User: Which surface of the DUF4926 domain-containing protein from Chloroflexia bacterium does this antibody Fv cover?

Target: MHEYDIVEVTSDHPELAPGLTSGTRGVIVDLPANSSVAAVEFALSGDIDVFLLDVGQLRPVNASNRQGFDISQD

Starting Fv: VH: EVQLVESGGGLVQPGGSLRLSCAASGFTINNRKMHWVRQAPGKGLEWVAYILPIAGSTDYADSVKGRFTISADTSKNTAYLQMNSLRAEDTAVYYCSRENTVPSYGPGVDYWGQGTLVTVSS VL: DIQMTQSPSSLSASVGDRVTITCRASQAISNHLAWYQQKPGKAPKLLIYAADNLGSGVPSRFSGSGSGTDFTLTISSLQPEDFATYYCQSIGSPPTFGQGTKVEIK

In silico complex, binder last:
């Protein structure tokens, strides 16, 4: 897993956000070399949220469908 | 509207210190990568440092490691660059910039401040 | 660290010309590349993000292409306001700029 990879959460995270359910896609915006914790950016409820998640809670997504993540928020 | 306003530049002697500020408005810096990028007179762009305040993570260019410290005060919506042990080669215009919202725009920086000039000279 | 090499360092062109600038990364960076335009005395402006997507308000005569190590910025029909210096940047840890390409009036 690398910075700017598209990932999905593998379980629900209601403690972080109600809409952050298994399969929700986000983008890794920070993953320091000595860390198992990634900062992942999600577009939830039409807003941008960043949560800290362990890489074990994430699964890489095949980026063949770029159009799902190329949509501007503005 | 998004604005970034740098301040704190000036003339300083070698070995001196300065603290640059980047006051942000129109967005909250807590969940955005904020960068400092410098440009020596007549030269190209050089990345200096970034901070992601929500994660508390930072990184620095090798040329400034150990001398510069990037920080943020989210209550003031402001990023800082503490520059110590300044050298003549640190003379540059220093820009503050905001990284894209990556799900929307992909990687890149989308807004830049006007820059603040730092001159290191005897 | 990733080294970014732009070519050419400068070029002279006339209004209406097609201009091509290339950027090569020392190792593969996927599509994690941006292009910026900078005019004298001004801050840089984002042109292209994620190698081939136009930034907000950027004219359609600008386009980007490439992935991996070889990237290209193209201006299909150069306009008077396009005379500037252009930079590529690898995005990631750490970000690295190319040395710039100055586009001058012929």
């Amino acid at each position: 897993m690398h910075e700017y990879d598209i990932v999905e959460v593998t379980s629900d995270h209601p403690e972080l956000a109600p809409g952050l359910t298994s399969g929700t896609r986000g983008v890794i915006v920070d993953l320091p070399a000595n860390s198992s914790v990634a900062a992942v950016e999600f577009a939830l409820s039409g807003d941008i949220d960043v949560f800290l998640l362990d890489v074990g809670q994430l699964r890489p997504v095949n980026a063949s469908n770029r159009q799902g993540f190329d949509i501007s928020q503005d | 509207e998004v604005q970034l306003v740098e301040s704190g530049g000036g003339l300083v002697q070698p070995g001196g210190s300065l603290r640059l500020s980047c006051a942000a408005s129109g967005f909250t810096i807590n969940n955005r990568k904020m960068h400092w990028v410098r440009q020596a007179p007549g030269k190209g762009l050089e990345w200096v440092a970034y901070i992601l305040p929500i994660a508390g993570s930072t990184d620095y260019a090798d040329s400034v490691k150990g001398r510069f410290t990037i920080s943020a005060d989210t209550s003031k919506n402001t990023a800082y660059l503490q520059m110590n042990s300044l050298r003549a080669e640190d003379t540059a215009v220093y820009y503050c910039s905001r990284e894209n919202t990556v799900p929307s725009y992909g990687p890149g920086v989308d807004y830049w401040g006007q820059g603040t000039l730092v001159t290191v000279s005897s | 660290d990733i080294q970014m090499t732009q070519s050419p360092s400068s070029l002279s062109a006339s209004v209406g010309d097609r201009v091509t600038i290339t950027c090569r990364a020392s190792q593969a960076i996927s599509n994690h590349l941006a292009w910026y335009q900078q005019k004298p005395g001004k801050a840089p402006k984002l042109l292209i993000y994620a190698a081939d997507n136009l930034g907000s308000g950027v004219p359609s005569r600008f386009s980007g292409s490439g992935s991996g190590t070889d990237f290209t910025l193209t201006i299909s029909s150069l306009q008077p306001e396009d005379f500037a210096t252009y930079y590529c940047q690898s995005i990631g840890s750490p970000p690295t700029f190319g040395q710039g390409t100055k586009v001058e009036i012929k």

Expert: It covers strands bearing Tyr4, Val27, Val29, Asp30, Glu41 and Val50, along with Glu3 in a loop and the stretch around Phe69. Target residues have no prefix, while H: and L: mark the antibody's heavy and light chains, each numbered sequentially. Every structure and outcome here comes from computer prediction, with nothing measured in a lab.

User: L:Ile91 in CDR-L3 rests against Tyr4. Does L:Ile91 to Leu make this a weaker binder?

Expert: No, predicted binding is about unchanged. Leucine only grazes Tyr4, but the Fv shifts so that H:Glu99 lies against Tyr4 and H:Tyr105 against Phe69, which may compensate. The starting design remains the current lead.

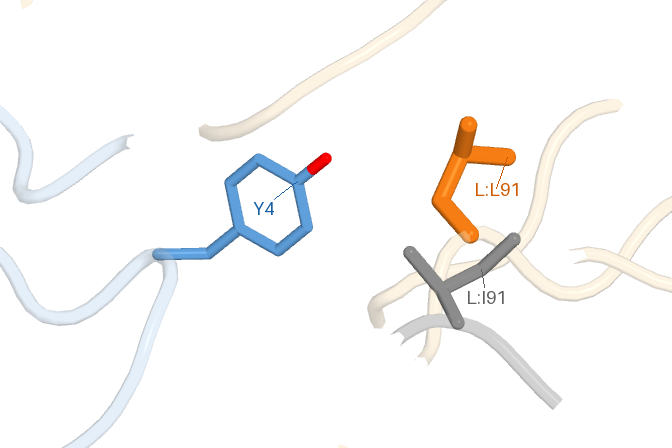
L:Ile91 to Leu beside Tyr4, with the old side chain gray, the new one orange and the target blue. These views use one predicted model apiece and draw its polar contacts as dashes; some don't hold up in repeat predictions, and the text doesn't count them.

User: H:Lys33 in CDR-H1 forms a salt bridge with Glu3 and hydrogen-bonds to Val29's backbone. I'm worried H:Lys33 to Trp might wreck binding. Should I be?

Expert: Yes, binding is predicted to worsen sharply, and no reliable binding arrangement emerges. A bulky, neutral ring probably cannot replace a flexible, positive side chain at this acidic spot.

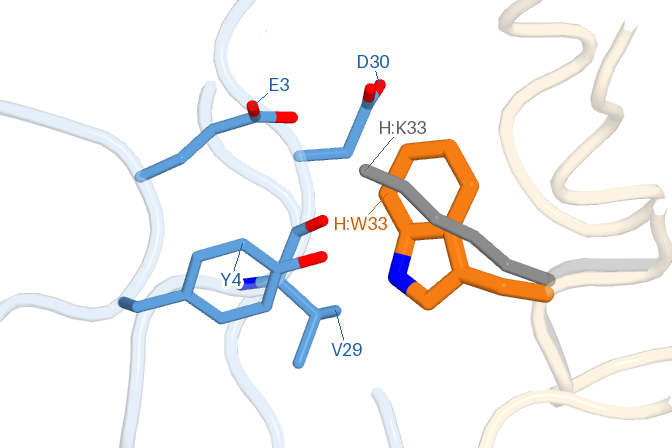
H:Lys33 to Trp, laid onto the earlier design's pose, with Glu3, Tyr4, Val29 and Asp30.

User: H:Asn31, in the same loop, leans on Val50. What happens if we go with H:Asn31 to Thr?

Expert: Predicted binding improves. Threonine keeps that contact, and its methyl group may suit a valine better than an amide does. The Fv also resettles, bringing H:Thr101 against Glu41. This variant becomes the current lead.

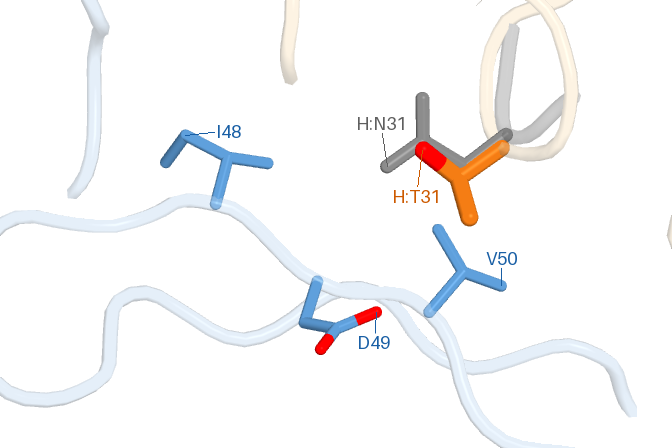
H:Asn31 to Thr near Ile48, Asp49 and Val50.

User: H:Ser57 in CDR-H2 hydrogen-bonds to Asp30. Can the H:Ser57 to Ile variant out-bind the current lead?

Expert: No, it is predicted to fall far short, with no trustworthy placement on the target. Isoleucine lacks the hydroxyl and would set a greasy group beside a carboxylate, which likely explains the loss.

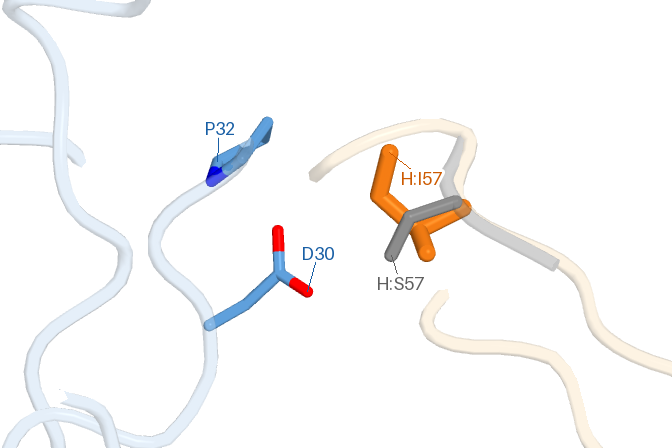
H:Ser57 to Ile with Asp30 and Pro32.

User: Nearby, H:Ile54 sits against Val50. Does H:Ile54 to Thr weaken binding?

Expert: Yes, the prediction is weaker. Threonine still reaches Val50, but H:Leu52 comes away from Asp30. A smaller, more polar side chain may seat this loop less well.

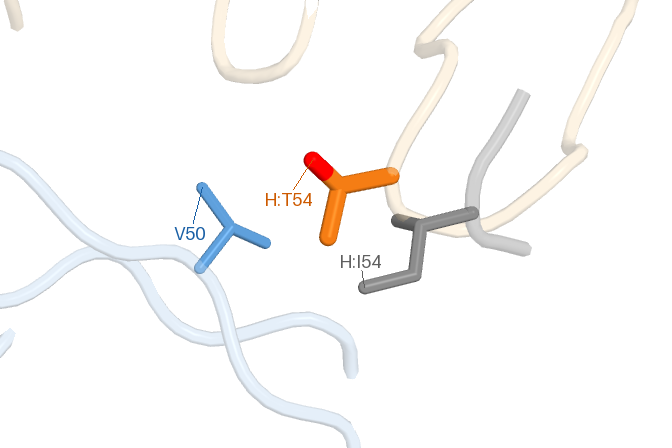
H:Ile54 to Thr beside Val50.

User: H:Thr101 in CDR-H3 touches Glu41 and Ile48. Should I worry about H:Thr101 to Val?

Expert: No, it is expected to enhance binding. The pose changes, and valine nestles against Tyr4, Val27 and Val29, while H:Glu99 closes onto Tyr4. H:Val102 gives up Tyr4, Val27 and its backbone hydrogen bond to Glu41. Swapping a hydroxyl for a methyl probably lets position 101 occupy this hydrophobic patch. The mutation joins H:Thr31 in the current lead.

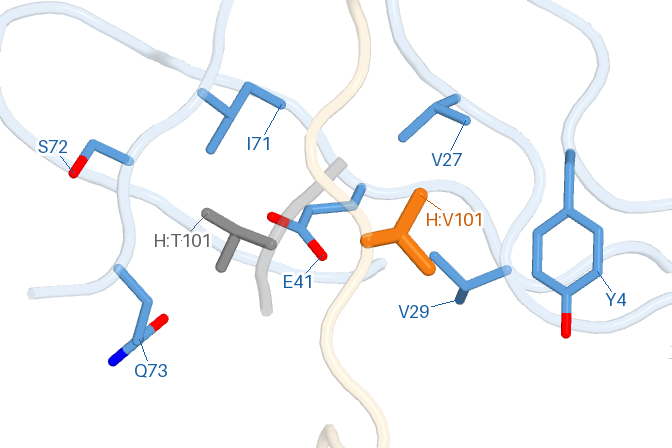
H:Thr101 to Val with Tyr4, Val27, Val29 and Glu41 among the target residues shown.

User: That leaves H:Val102 just brushing Ile71. What happens with H:Val102 to Ile?

Expert: Modelled binding gets weaker. Isoleucine finds Ile48 as the Fv moves, but that new contact does not explain the decline. Extra hydrophobic contact alone is no guarantee of a gain.

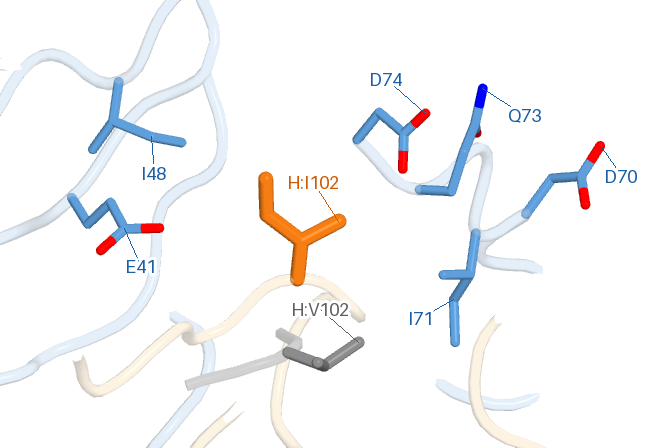
H:Val102 to Ile among residues including Glu41, Ile48 and Ile71.

User: H:Tyr111, at the base of CDR-H3, has no lasting target contact. Can H:Tyr111 to Asp beat the current lead?

Expert: No, it falls short in the prediction. Aspartate makes no stable contact either, yet the pose shifts and Asp30 loses links it has in the current lead: a salt bridge and packing with H:Lys33, and a hydrogen bond from H:Tyr50. The tyrosine may support the loop, or added negative charge may suit this acidic target poorly.

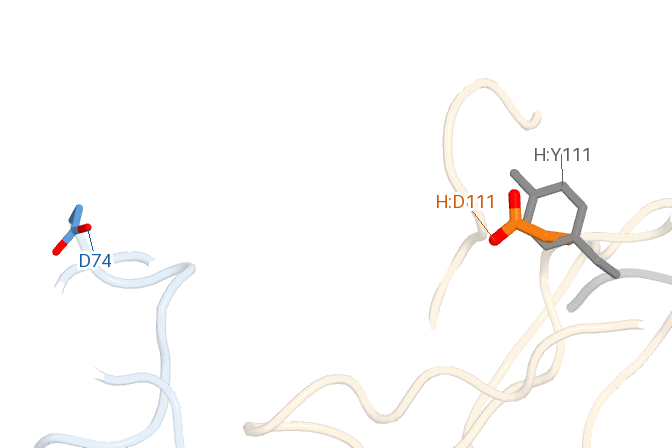
H:Tyr111 to Asp with Asp74.

User: H:Ser104 in CDR-H3 skims Arg66, Gln67 and Phe69. Does H:Ser104 to Glu make a weaker binder?

Expert: No, computed binding is roughly the same. Glutamate holds no consistent contact, suggesting that those light touches contribute little. Serine stays.

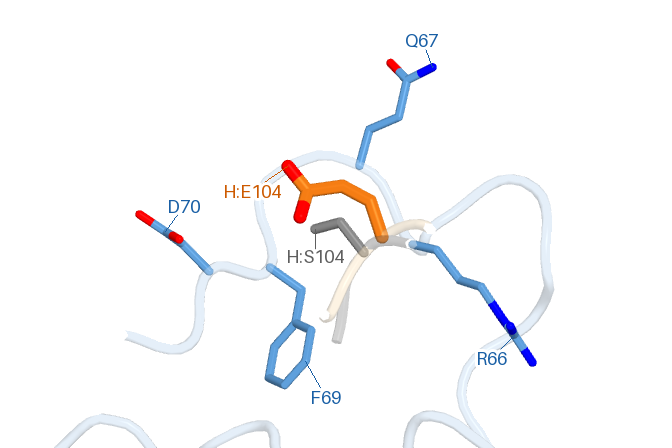
H:Ser104 to Glu near Arg66, Gln67, Phe69 and Asp70.

User: Starting from that same lightly touching serine, might H:Ser104 to Thr wreck binding?

Expert: Yes, the predicted drop is large. Threonine grazes Ile71, Ser72 and Gln73 in a shifted pose. H:Val102 gains Val27, but H:Lys33 and H:Tyr50 let go of Asp30. Since the larger glutamate is tolerated, branching next to the backbone is a likelier cause than size.

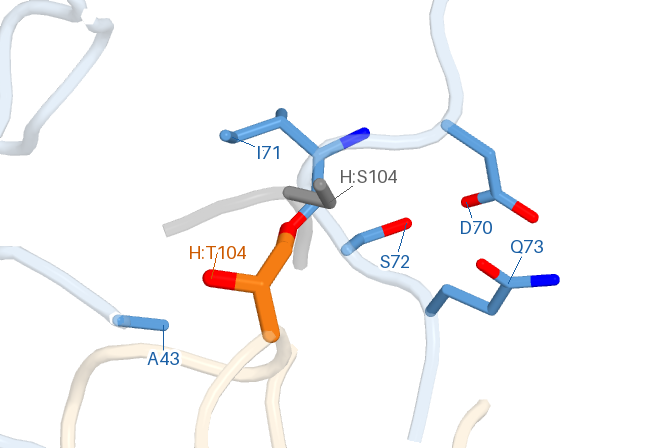
H:Ser104 to Thr, with the old binder laid onto the new pose, near Ile71, Ser72 and Gln73.

User: L:Gly92 in CDR-L3 makes faint contact with Glu3 and Tyr4. What happens if we go with L:Gly92 to Gln?

Expert: Predicted binding gets much weaker. Glutamine only brushes Tyr4 and the Fv moves, placing H:Val102 against Glu41 while breaking the links from H:Lys33 and H:Tyr50 to Asp30. The loop may need glycine's small size or backbone freedom.

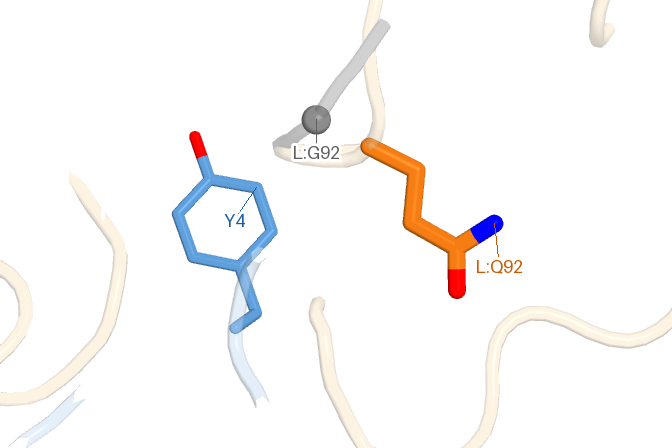
L:Gly92 to Gln beside Tyr4, with the old binder laid onto the new pose.

User: H:Ala55 in CDR-H2 hardly reaches Asp30 and the target's Leu52. Can H:Ala55 to Leu out-bind the current lead?

Expert: Yes, it is predicted to. Leucine fits against Asp30, Pro32, Val37 and the target's Leu52, although H:Ile54 leaves Val50. The longer side chain appears to cover a mostly nonpolar surface that alanine leaves open. The current lead now carries H:Thr31, H:Val101 and H:Leu55.

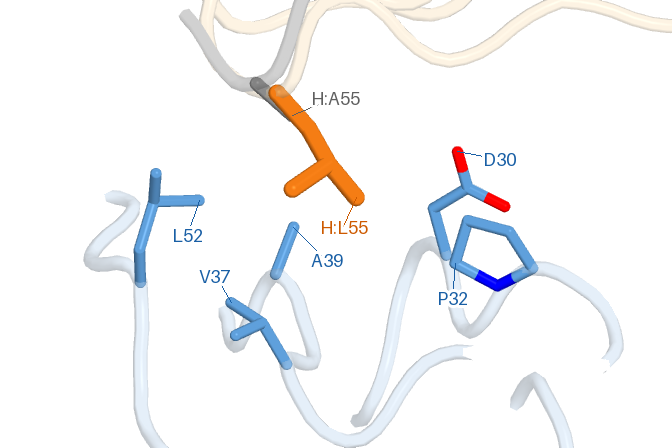
H:Ala55 to Leu with the target's Asp30, Pro32, Val37, Ala39 and Leu52.

User: H:Pro103 in CDR-H3 lies against Ile48. Does H:Pro103 to Gly weaken binding?

Expert: No, the prediction is about level. Glycine's backbone hydrogen-bonds to Glu41, H:Val101 moves to Ile48, and H:Val102 takes over Tyr4 and Val27 from it. H:Glu99 also loses its packing against Tyr4. The loop seems to cover the same patch another way, and proline is retained.

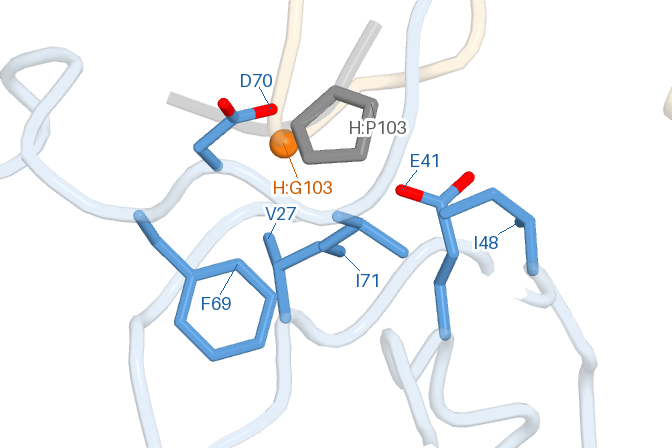
H:Pro103 to Gly among residues including Val27, Glu41 and Ile48.

User: H:Tyr50 in CDR-H2 presses against Asp30 and hydrogen-bonds to it. Should H:Tyr50 to Phe worry me?

Expert: Yes, binding is predicted to suffer badly. Phenylalanine scarcely meets Asp30, and the pose shifts. Only the hydroxyl is removed, so its hydrogen bond is very likely an anchor.

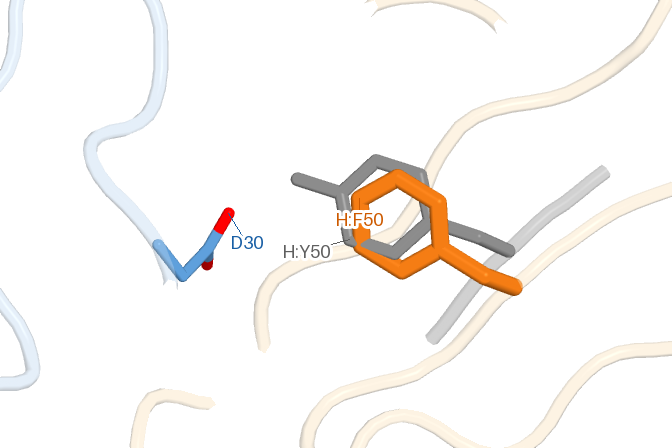
H:Tyr50 to Phe beside Asp30.

User: H:Glu99 in CDR-H3 hydrogen-bonds to Tyr4 and rests on it. What happens with H:Glu99 to Trp?

Expert: Modelled binding becomes far weaker. Tryptophan finds no stable contact, and the Fv repositions. H:Thr31 hydrogen-bonds to Asp49, while H:Arg32 forms a salt bridge with Asp49 and bonds to Ile48's backbone, but H:Lys33 and H:Tyr50 lose Asp30. The ring probably disrupts a close polar fit that these new bonds cannot replace.

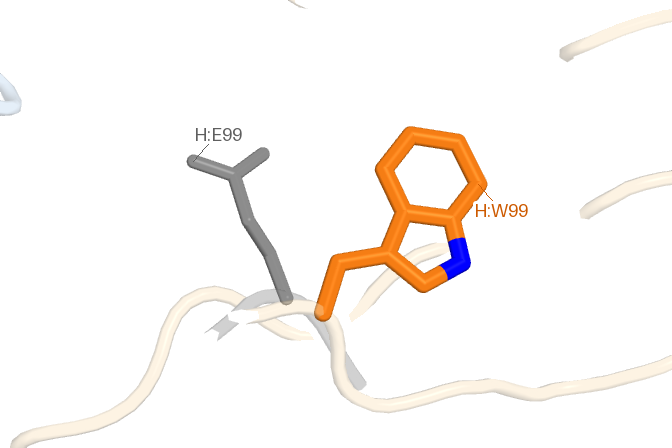
H:Glu99 to Trp, with the old binder laid onto the new pose and no target residue near enough to draw.

User: H:Gly106 in CDR-H3 has no regular target contact. Can H:Gly106 to Trp outdo the current lead?

Expert: No, predicted binding is weaker. Tryptophan gains no steady partner and the pose moves. H:Pro103 replaces H:Val101 on Val27, H:Pro107 leaves Tyr4, and the salt bridge from H:Lys33 to Asp30 breaks. Glycine may permit a loop shape that tryptophan hinders.

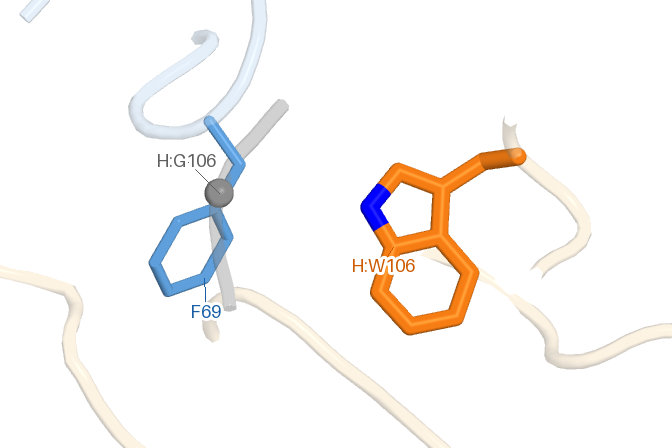
H:Gly106 to Trp near Phe69, with the old binder laid onto the new pose.

User: H:Pro53 in CDR-H2 also lacks a steady contact. Does H:Pro53 to Ala make a weaker binder?

Expert: No, expected binding is essentially unchanged. Alanine does not engage the target either. H:Ile54 regains Val50 while L:Ser93 loses its hydrogen bond to Glu3, perhaps an even trade. The current lead stands.

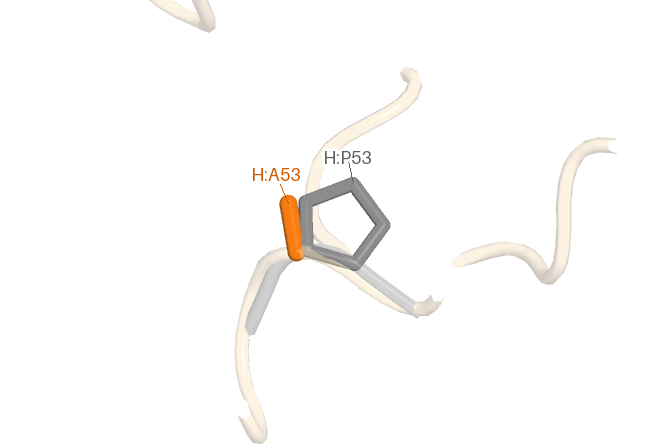
H:Pro53 to Ala, with no target residue close enough to show.

User: Which design comes out best overall?

Expert: The one combining H:Asn31 to Thr, H:Thr101 to Val and H:Ala55 to Leu. It is predicted to bind far better than the starting Fv, with a confidently modelled interface.

Final Fv: VH: EVQLVESGGGLVQPGGSLRLSCAASGFTINTRKMHWVRQAPGKGLEWVAYILPILGSTDYADSVKGRFTISADTSKNTAYLQMNSLRAEDTAVYYCSRENVVPSYGPGVDYWGQGTLVTVSS VL: DIQMTQSPSSLSASVGDRVTITCRASQAISNHLAWYQQKPGKAPKLLIYAADNLGSGVPSRFSGSGSGTDFTLTISSLQPEDFATYYCQSIGSPPTFGQGTKVEIK

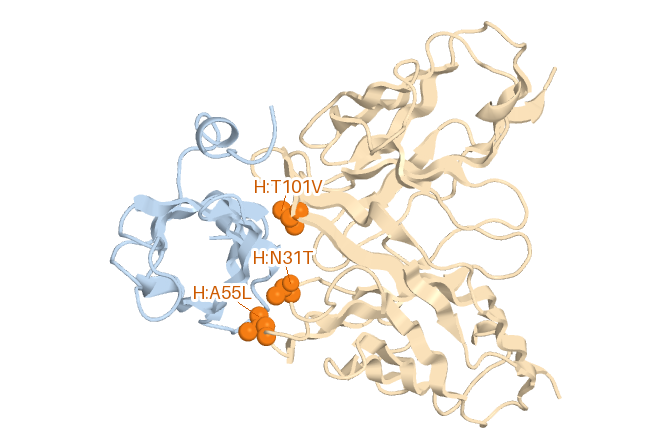
The whole final complex, with the target pale blue, the binder pale orange and side chains that differ from the start as orange spheres.

User: So what does this target want from a binder?

Expert: The predictions favor a polar anchor flanked by well-fitted nonpolar side chains. Asp30 takes a positive charge from H:Lys33, which also pairs with Glu3, and hydroxyls from H:Tyr50 and H:Ser57. Tyr4 takes a hydrogen bond from H:Glu99, with H:Pro107, L:His32 and L:Ile91 gathered around it.

The favored nonpolar contacts are H:Val101 on Tyr4, Val27 and Val29, and H:Leu55 on Pro32, Val37 and the target's Leu52. Threonine suits H:31 against Val50, and isoleucine is preferred over threonine at H:54.

The predictions argue against stripping Asp30 of its polar partners, putting tryptophan at H:33 or H:99, or placing large side chains at L:Gly92 or H:Gly106. They also disfavor isoleucine at H:102, threonine at H:104 and aspartate at H:111. Even a residue with little target contact can matter, apparently by keeping the loops positioned to hold Asp30.